Researcher: The target is a MarR family transcriptional regulator from Actinomycetes.

Target sequence: MDLAYELHDLVRTLDREAERMLRPLNLTYNRYLALEIVGEHPGVSGAQLARALGITEASCSALVRRLIADGLAADLAQKGGGNVRRLHLTENGELLRGKASHALGGPFDDVVRRLGFDPLRLAQTIRSIHDELKNG

Starting minibinder: NEKEEKEERDERIRQAIIDFAEDLRDALEDALEKAEEAGASPEVIAILEAMIRVVSQQIEAFKNAPPEDFGPIITYLEAVMIFYFKLLGKAMN

A model of the two together, with the target as the first chain:
Amino acid sequence: MDLAYELHDLVRTLDREAERMLRPLNLTYNRYLALEIVGEHPGVSGAQLARALGITEASCSALVRRLIADGLAADLAQKGGGNVRRLHLTENGELLRGKASHALGGPFDDVVRRLGFDPLRLAQTIRSIHDELKNG
Amino acid sequence: NEKEEKEERDERIRQAIIDFAEDLRDALEDALEKAEEAGASPEVIAILEAMIRVVSQQIEAFKNAPPEDFGPIITYLEAVMIFYFKLLGKAMN
Repeated sequence: MDLAYELHDLVRTLDREAERMLRPLNLTYNRYLALEIVGEHPGVSGAQLARALGITEASCSALVRRLIADGLAADLAQKGGGNVRRLHLTENGELLRGKASHALGGPFDDVVRRLGFDPLRLAQTIRSIHDELKNG
Repeated sequence: NEKEEKEERDERIRQAIIDFAEDLRDALEDALEKAEEAGASPEVIAILEAMIRVVSQQIEAFKNAPPEDFGPIITYLEAVMIFYFKLLGKAMN
């Protein structure tokens, strides 16, 4: 068995570890990422969400239907017109997003500094990009 | 005109996102090299390699993404990186 296979197998194990961290919140990895994207970008379409997550539109549609059924997201289509989903988190969706972010976000700065990054510079760059997107 | 100004703004934003992602990838590659020299565990190595792979994929995604996708794609990248940094913290302890 070659090294590339062993590394890929280890990465899959780490993805399962990530899902284990989210399990107390009844979240899969993609459900967590969907909450983050929809929460940060109210009005995002299902097609945009699918592209950002790197999954098919069919898989994303099933994920979105589940979020809506669980009371975590809502479709604002009556504002956006017709069959195009315009997604928004509910109050419960925002609360779950916050719990998940807290559970995953631990002492980020210490790891970033140990790897040689400057966490303040990274945060400032990301903030600048977000500010430009909102203004543009 | 307004359309031309919007297109120029969008391309400036696209390039800023790509520049950030390339800087992040380069820093992760440096971190991987340092980790290998230090004899880091296979777990740490695998996490760093996964992070580099994701960032590389996102650079290609940003190059071709329509501007309305910029926000969702950068949010995806942020969420994934935070997640992997947390896993790194556990693996390095």

Modeller: All structures and outcomes here are computed predictions, with no experiment to confirm them.

Researcher: What does A16G in the binder's first helix do?

Modeller: It is predicted to be harmless, with no real gain. Alanine only grazes target I129, and glycine makes no steady contact, so the methyl group probably contributes little. Binder K90 also loses its salt bridge to target E17. The start remains the reference, the best design so far.

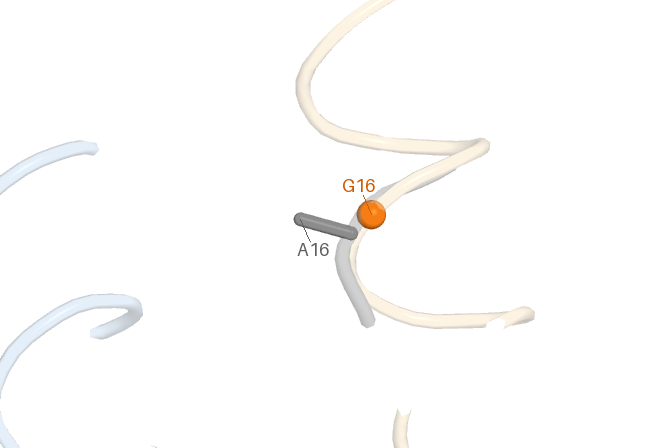
A16G, with no target residue near enough to draw; close-ups show old side chains in gray, new ones in orange and target residues in blue. The close-ups each come from a single predicted structure, whose polar contacts are dashed; only those that persist from model to model count as bonds in the text.

Researcher: And G71M, in the third helix?

Modeller: That substitution is computed to be unfavorable. The glycine backbone hydrogen-bonds to target H41, whereas the methionine candidate cannot be placed reliably. So close an approach may leave little room for a side chain. Glycine stays.

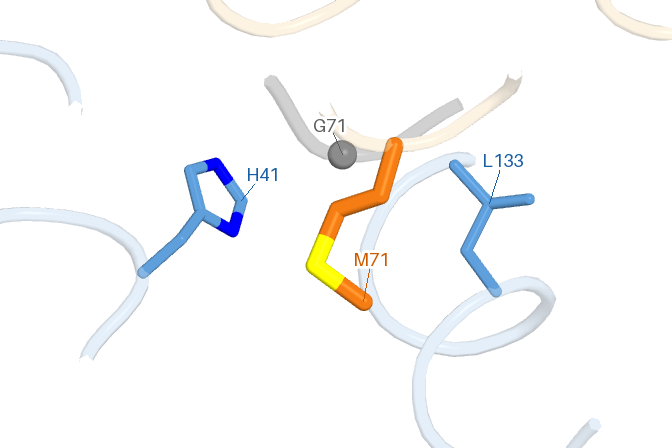
G71M beside target H41 and L133.

Researcher: What about F70L next door?

Modeller: The modelled interaction gets stronger, making this the reference. Phenylalanine rests against target L133, while leucine just brushes it, and binder F20 loses contact with target I129. The contacts don't explain the gain.

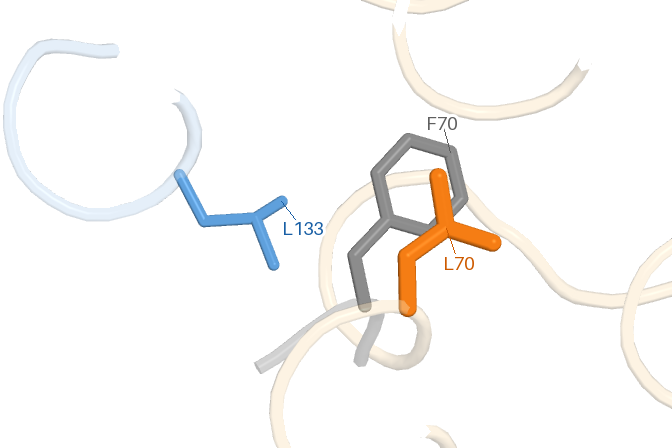
F70L with target L133.

Researcher: Suppose that leucine becomes tryptophan, L70W?

Modeller: This candidate is expected to be a much weaker binder. The light touch on target L133 gives way to an uncertain binding arrangement. Leucine beats both phenylalanine and tryptophan, suggesting that aromatic bulk fits poorly here, and it is kept.

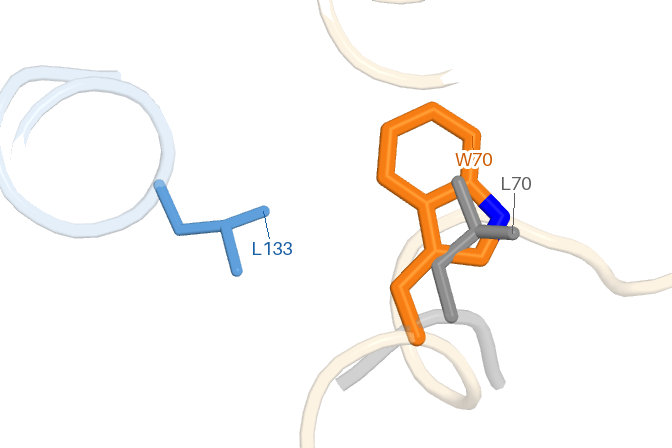
L70W near target L133.

Researcher: How does L28K in the first helix fare?

Modeller: It is predicted to be very harmful and is dropped. Leucine lies against target F117; with lysine, no dependable pose emerges. A likely cause is the cost of putting a charge into a hydrophobic contact.

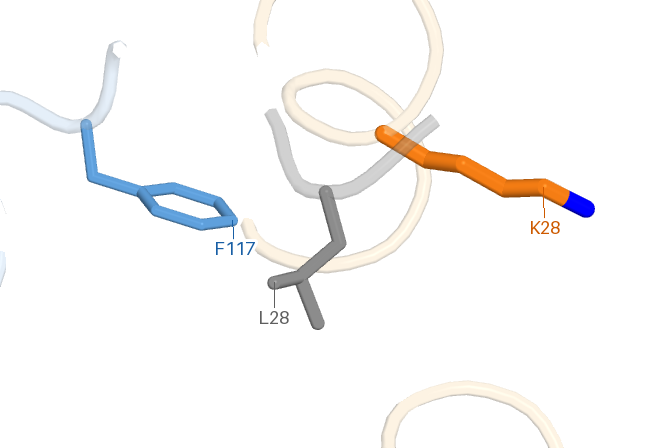
L28K next to target F117.

Researcher: What happens with I74F in the third helix?

Modeller: It is expected to enhance affinity. Isoleucine only skims target I129, H130 and L133, while phenylalanine settles against them and reaches I126. Binder I17 also gains target L133, and binder F20 regains target I129. The ring seems to fill an underused, largely hydrophobic space. This becomes the reference.

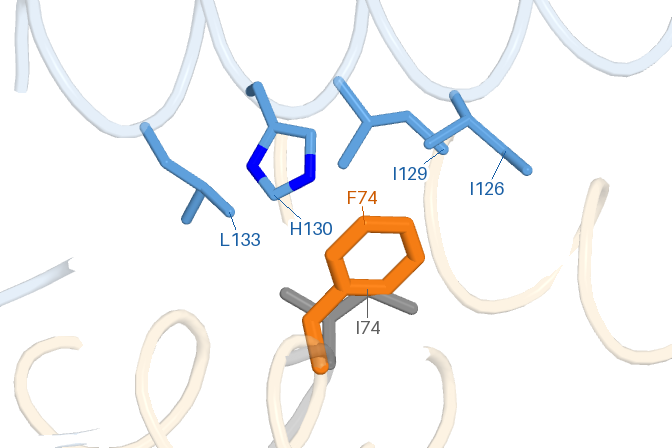
I74F among target I126, I129, H130 and L133.

Researcher: And adding a hydroxyl there, F74Y?

Modeller: The modelled interaction gets weaker. Tyrosine retains target I129, H130 and L133 but loses I126, and binder L87 separates from target L14. The hydroxyl may be hard to bury without a hydrogen-bond partner, so phenylalanine stays.

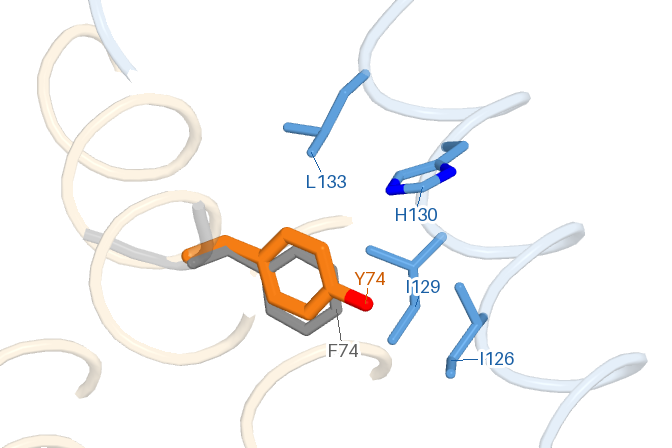
F74Y with target I126, I129, H130 and L133.

Researcher: What does L88I do, late in the third helix?

Modeller: It is computed to be unfavorable. Leucine touches target V111 and L115, but isoleucine keeps only L115. Elsewhere, binder F85 gains target F117 and binder L87 loses target L14. Branching nearer the backbone probably gives the wrong shape to reach V111, despite similar hydrophobicity. Leucine is retained.

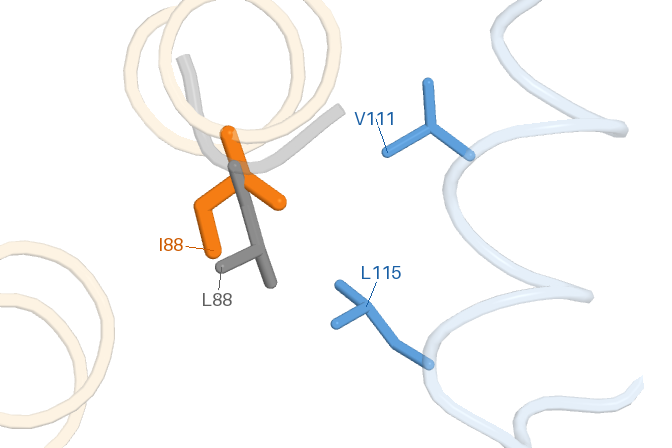
L88I beside target V111 and L115.

Researcher: How about R9K in the first helix together with F83Y in the third?

Modeller: The pair is expected to reduce affinity and is set aside. Arginine grazes target N135 and G136, whereas lysine hydrogen-bonds to the N135 backbone. Phenylalanine sits against target E17, A18, M21 and L104; tyrosine loses E17 and M21 while hydrogen-bonding to the backbone of L14 and A18. The new bonds may not repay the lost packing, though neither substitution can be blamed alone.

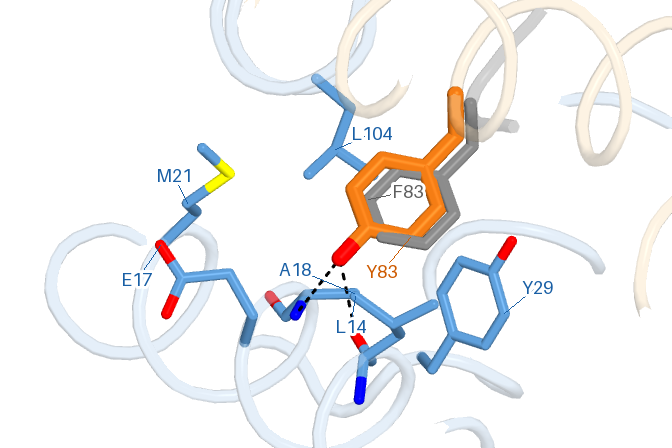
F83Y amid target L14, E17, A18, M21, Y29 and L104.

Researcher: What about R53F in the second helix?

Modeller: This is expected to be a much stronger binder, and it becomes the reference. Arginine hardly reaches target L7, while phenylalanine lies across L7, H8 and V11. A nonpolar ring plausibly suits this mostly hydrophobic patch better than a flexible, charged chain. The gain comes even though binder F74 loses target L133.

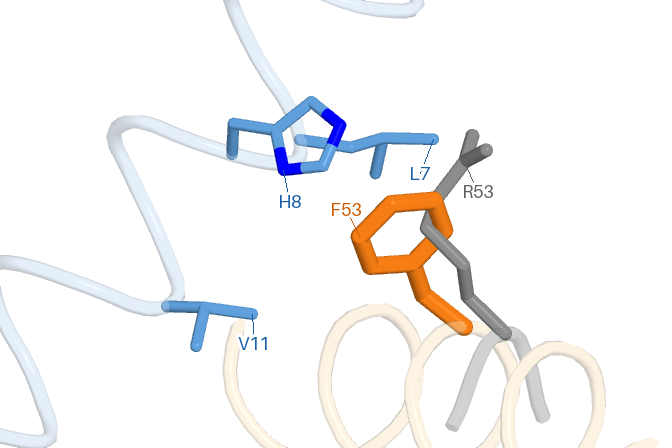
R53F with target L7, H8 and V11.

Researcher: And F83Y paired with G89Y, both in the third helix?

Modeller: Together they are predicted to be very harmful. Y83 again hydrogen-bonds to the target backbone at L14 and A18 and gives up E17 and M21, here adding contact with L14 and Y29. Binder G89 scarcely meets target V111, while Y89 leans on P107 and V111. Both candidates containing Y83 lose, which casts suspicion on it without isolating it. Neither substitution is kept.

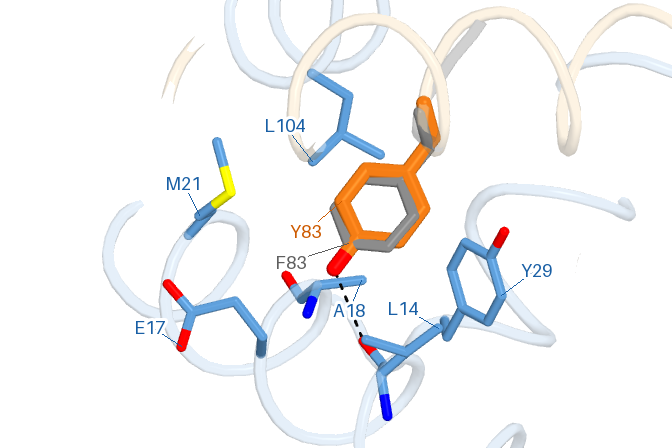
F83Y surrounded by target L14, E17, A18, M21, Y29 and L104.

Researcher: What follows from E68L with G71A, early in that helix?

Modeller: The modelled interaction gets far weaker, so the reference stands. Binder E68 and G71 make backbone hydrogen bonds to target Q48 and H41, respectively, and the new candidate has no trustworthy placement. As with G71M, crowding at position 71 is plausible, but E68L may contribute too.

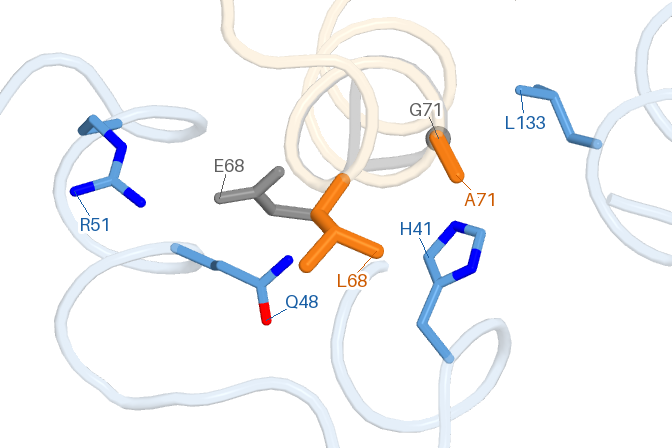
G71A and E68L near target H41, Q48, R51 and L133.

Researcher: How do A61K in the second helix and K86N in the third fare?

Modeller: They are computed to be favorable, and both enter the reference. Alanine has no lasting target contact, but K61 hydrogen-bonds to the backbone of target R51 and A52. At binder position 86, lysine's packing against target M21 and L104 gives way to asparagine's hydrogen bonds with the backbone of L104 and G105. Binder F74 also recovers target L133. Both new side chains can donate to backbone carbonyls, which may explain the gain, though their shares are unknown.

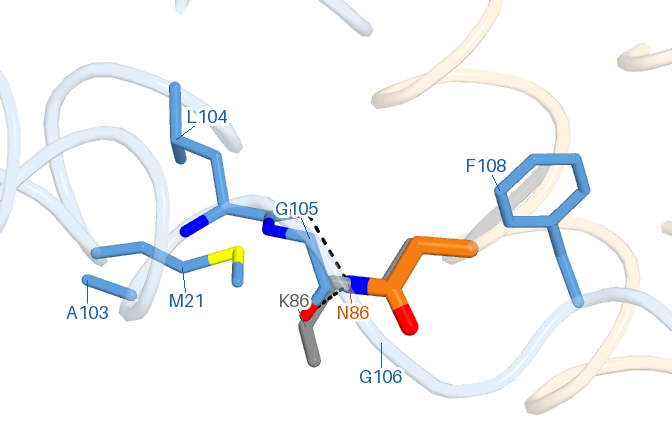
K86N with target M21, A103, L104, G105, G106 and F108.

Researcher: What does P72I do, near the start of the third helix?

Modeller: It is expected to reduce affinity sharply. Proline rests on target H41, and isoleucine extends to V44 and Q48 as well. However, binder E68 loses its backbone hydrogen bond to target Q48, and binder I73 loses target A52. Proline's rigid ring may set the local geometry, and it stays.

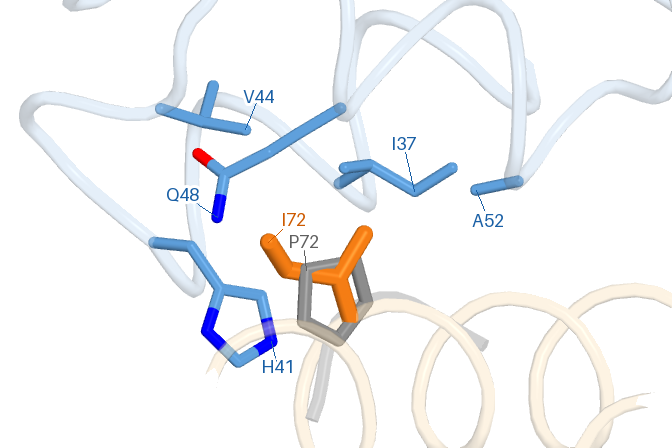
P72I among target I37, H41, V44, Q48 and A52.

Researcher: And A79L, midway along that helix?

Modeller: That is computed to be strongly unfavorable. Alanine lightly touches target Y32, L33 and E36, while leucine presses against L33 and E36. Binder T75, N86 and L88 lose packing against target E36, G105 and V111, respectively, suggesting that the added bulk shifts the helix. Alanine is retained.

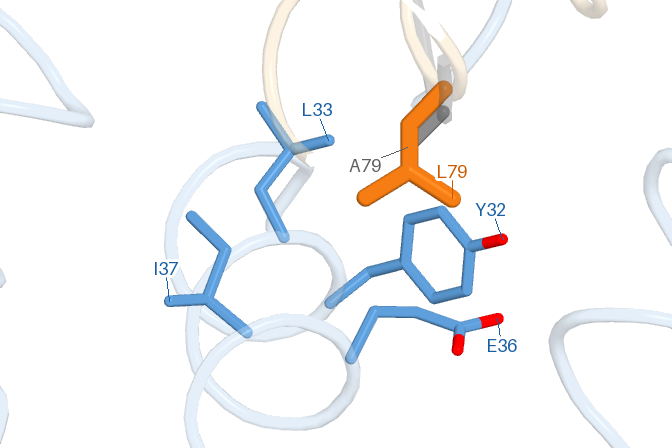
A79L beside target Y32, L33, E36 and I37.

Researcher: What about F83K by itself?

Modeller: It is predicted to be harmful. Lysine forms a salt bridge with target D15 and touches A18 and Y29, but gives up the ring's contacts with E17, M21 and L104. The charge pair apparently cannot replace that packing, so phenylalanine remains.

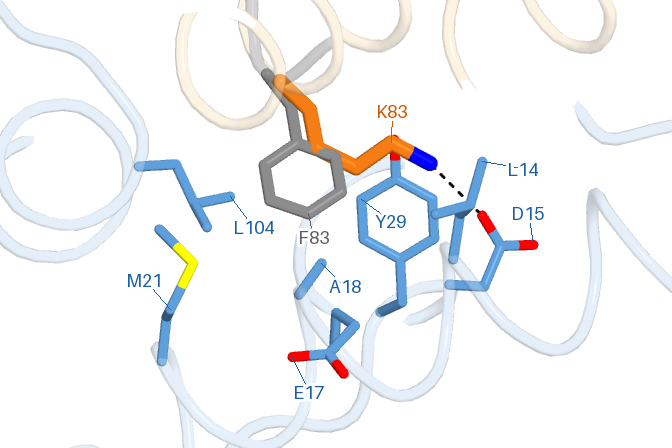
F83K with target D15, E17, A18, M21, Y29 and L104.

Researcher: And F53Q, back in the second helix?

Modeller: The modelled interaction gets much weaker, and the substitution is dropped. Phenylalanine covers target L7, H8 and V11, whereas glutamine holds no steady contact. Binder A50 also loses target L10. With arginine and glutamine both far behind, this patch appears to need a nonpolar partner.

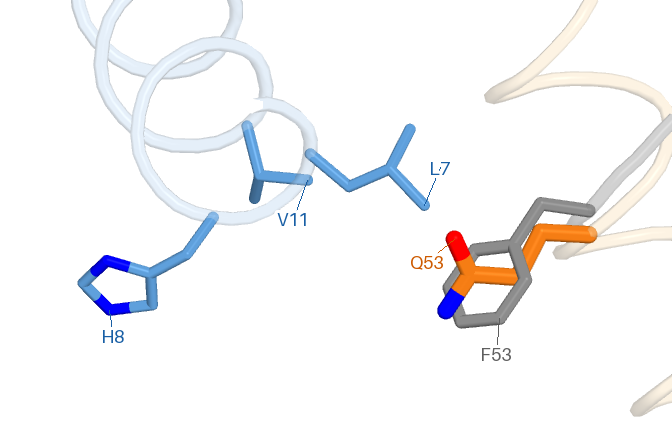
F53Q near target L7, H8 and V11.

Researcher: Which candidate is best overall?

Modeller: The one carrying R53F, A61K, F70L, I74F and K86N, which is expected to be a much stronger binder than the start.

Its sequence: NEKEEKEERDERIRQAIIDFAEDLRDALEDALEKAEEAGASPEVIAILEAMIFVVSQQIEKFKNAPPEDLGPIFTYLEAVMIFYFNLLGKAMN

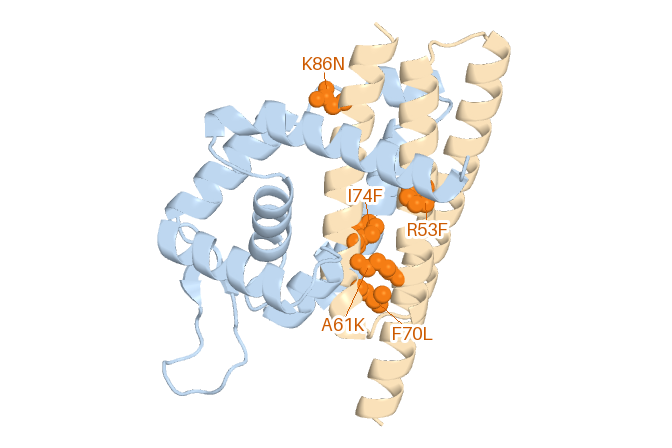
The final complex, with the target pale blue, the binder pale orange and side chains that differ from the start as orange spheres.

Researcher: What does this target want from a binder?

Modeller: The predictions favor well-fitted hydrophobic side chains: binder F53 against target L7, H8 and V11; binder F74 against target I126, I129, H130 and L133; and binder F83 against target A18, M21 and L104. Leucine is preferred at binder positions 28, 70 and 88, and K61 with N86 is favored as a pair that hydrogen-bonds to the target backbone. Where the third helix runs close to the target, the predictions favor keeping binder G71, P72 and A79.

They disfavor added bulk at binder positions 70, 71 and 79, isoleucine at 72 or 88, lysine at 28 or 83, a polar side chain at 53, and tyrosine at 74 and possibly 83.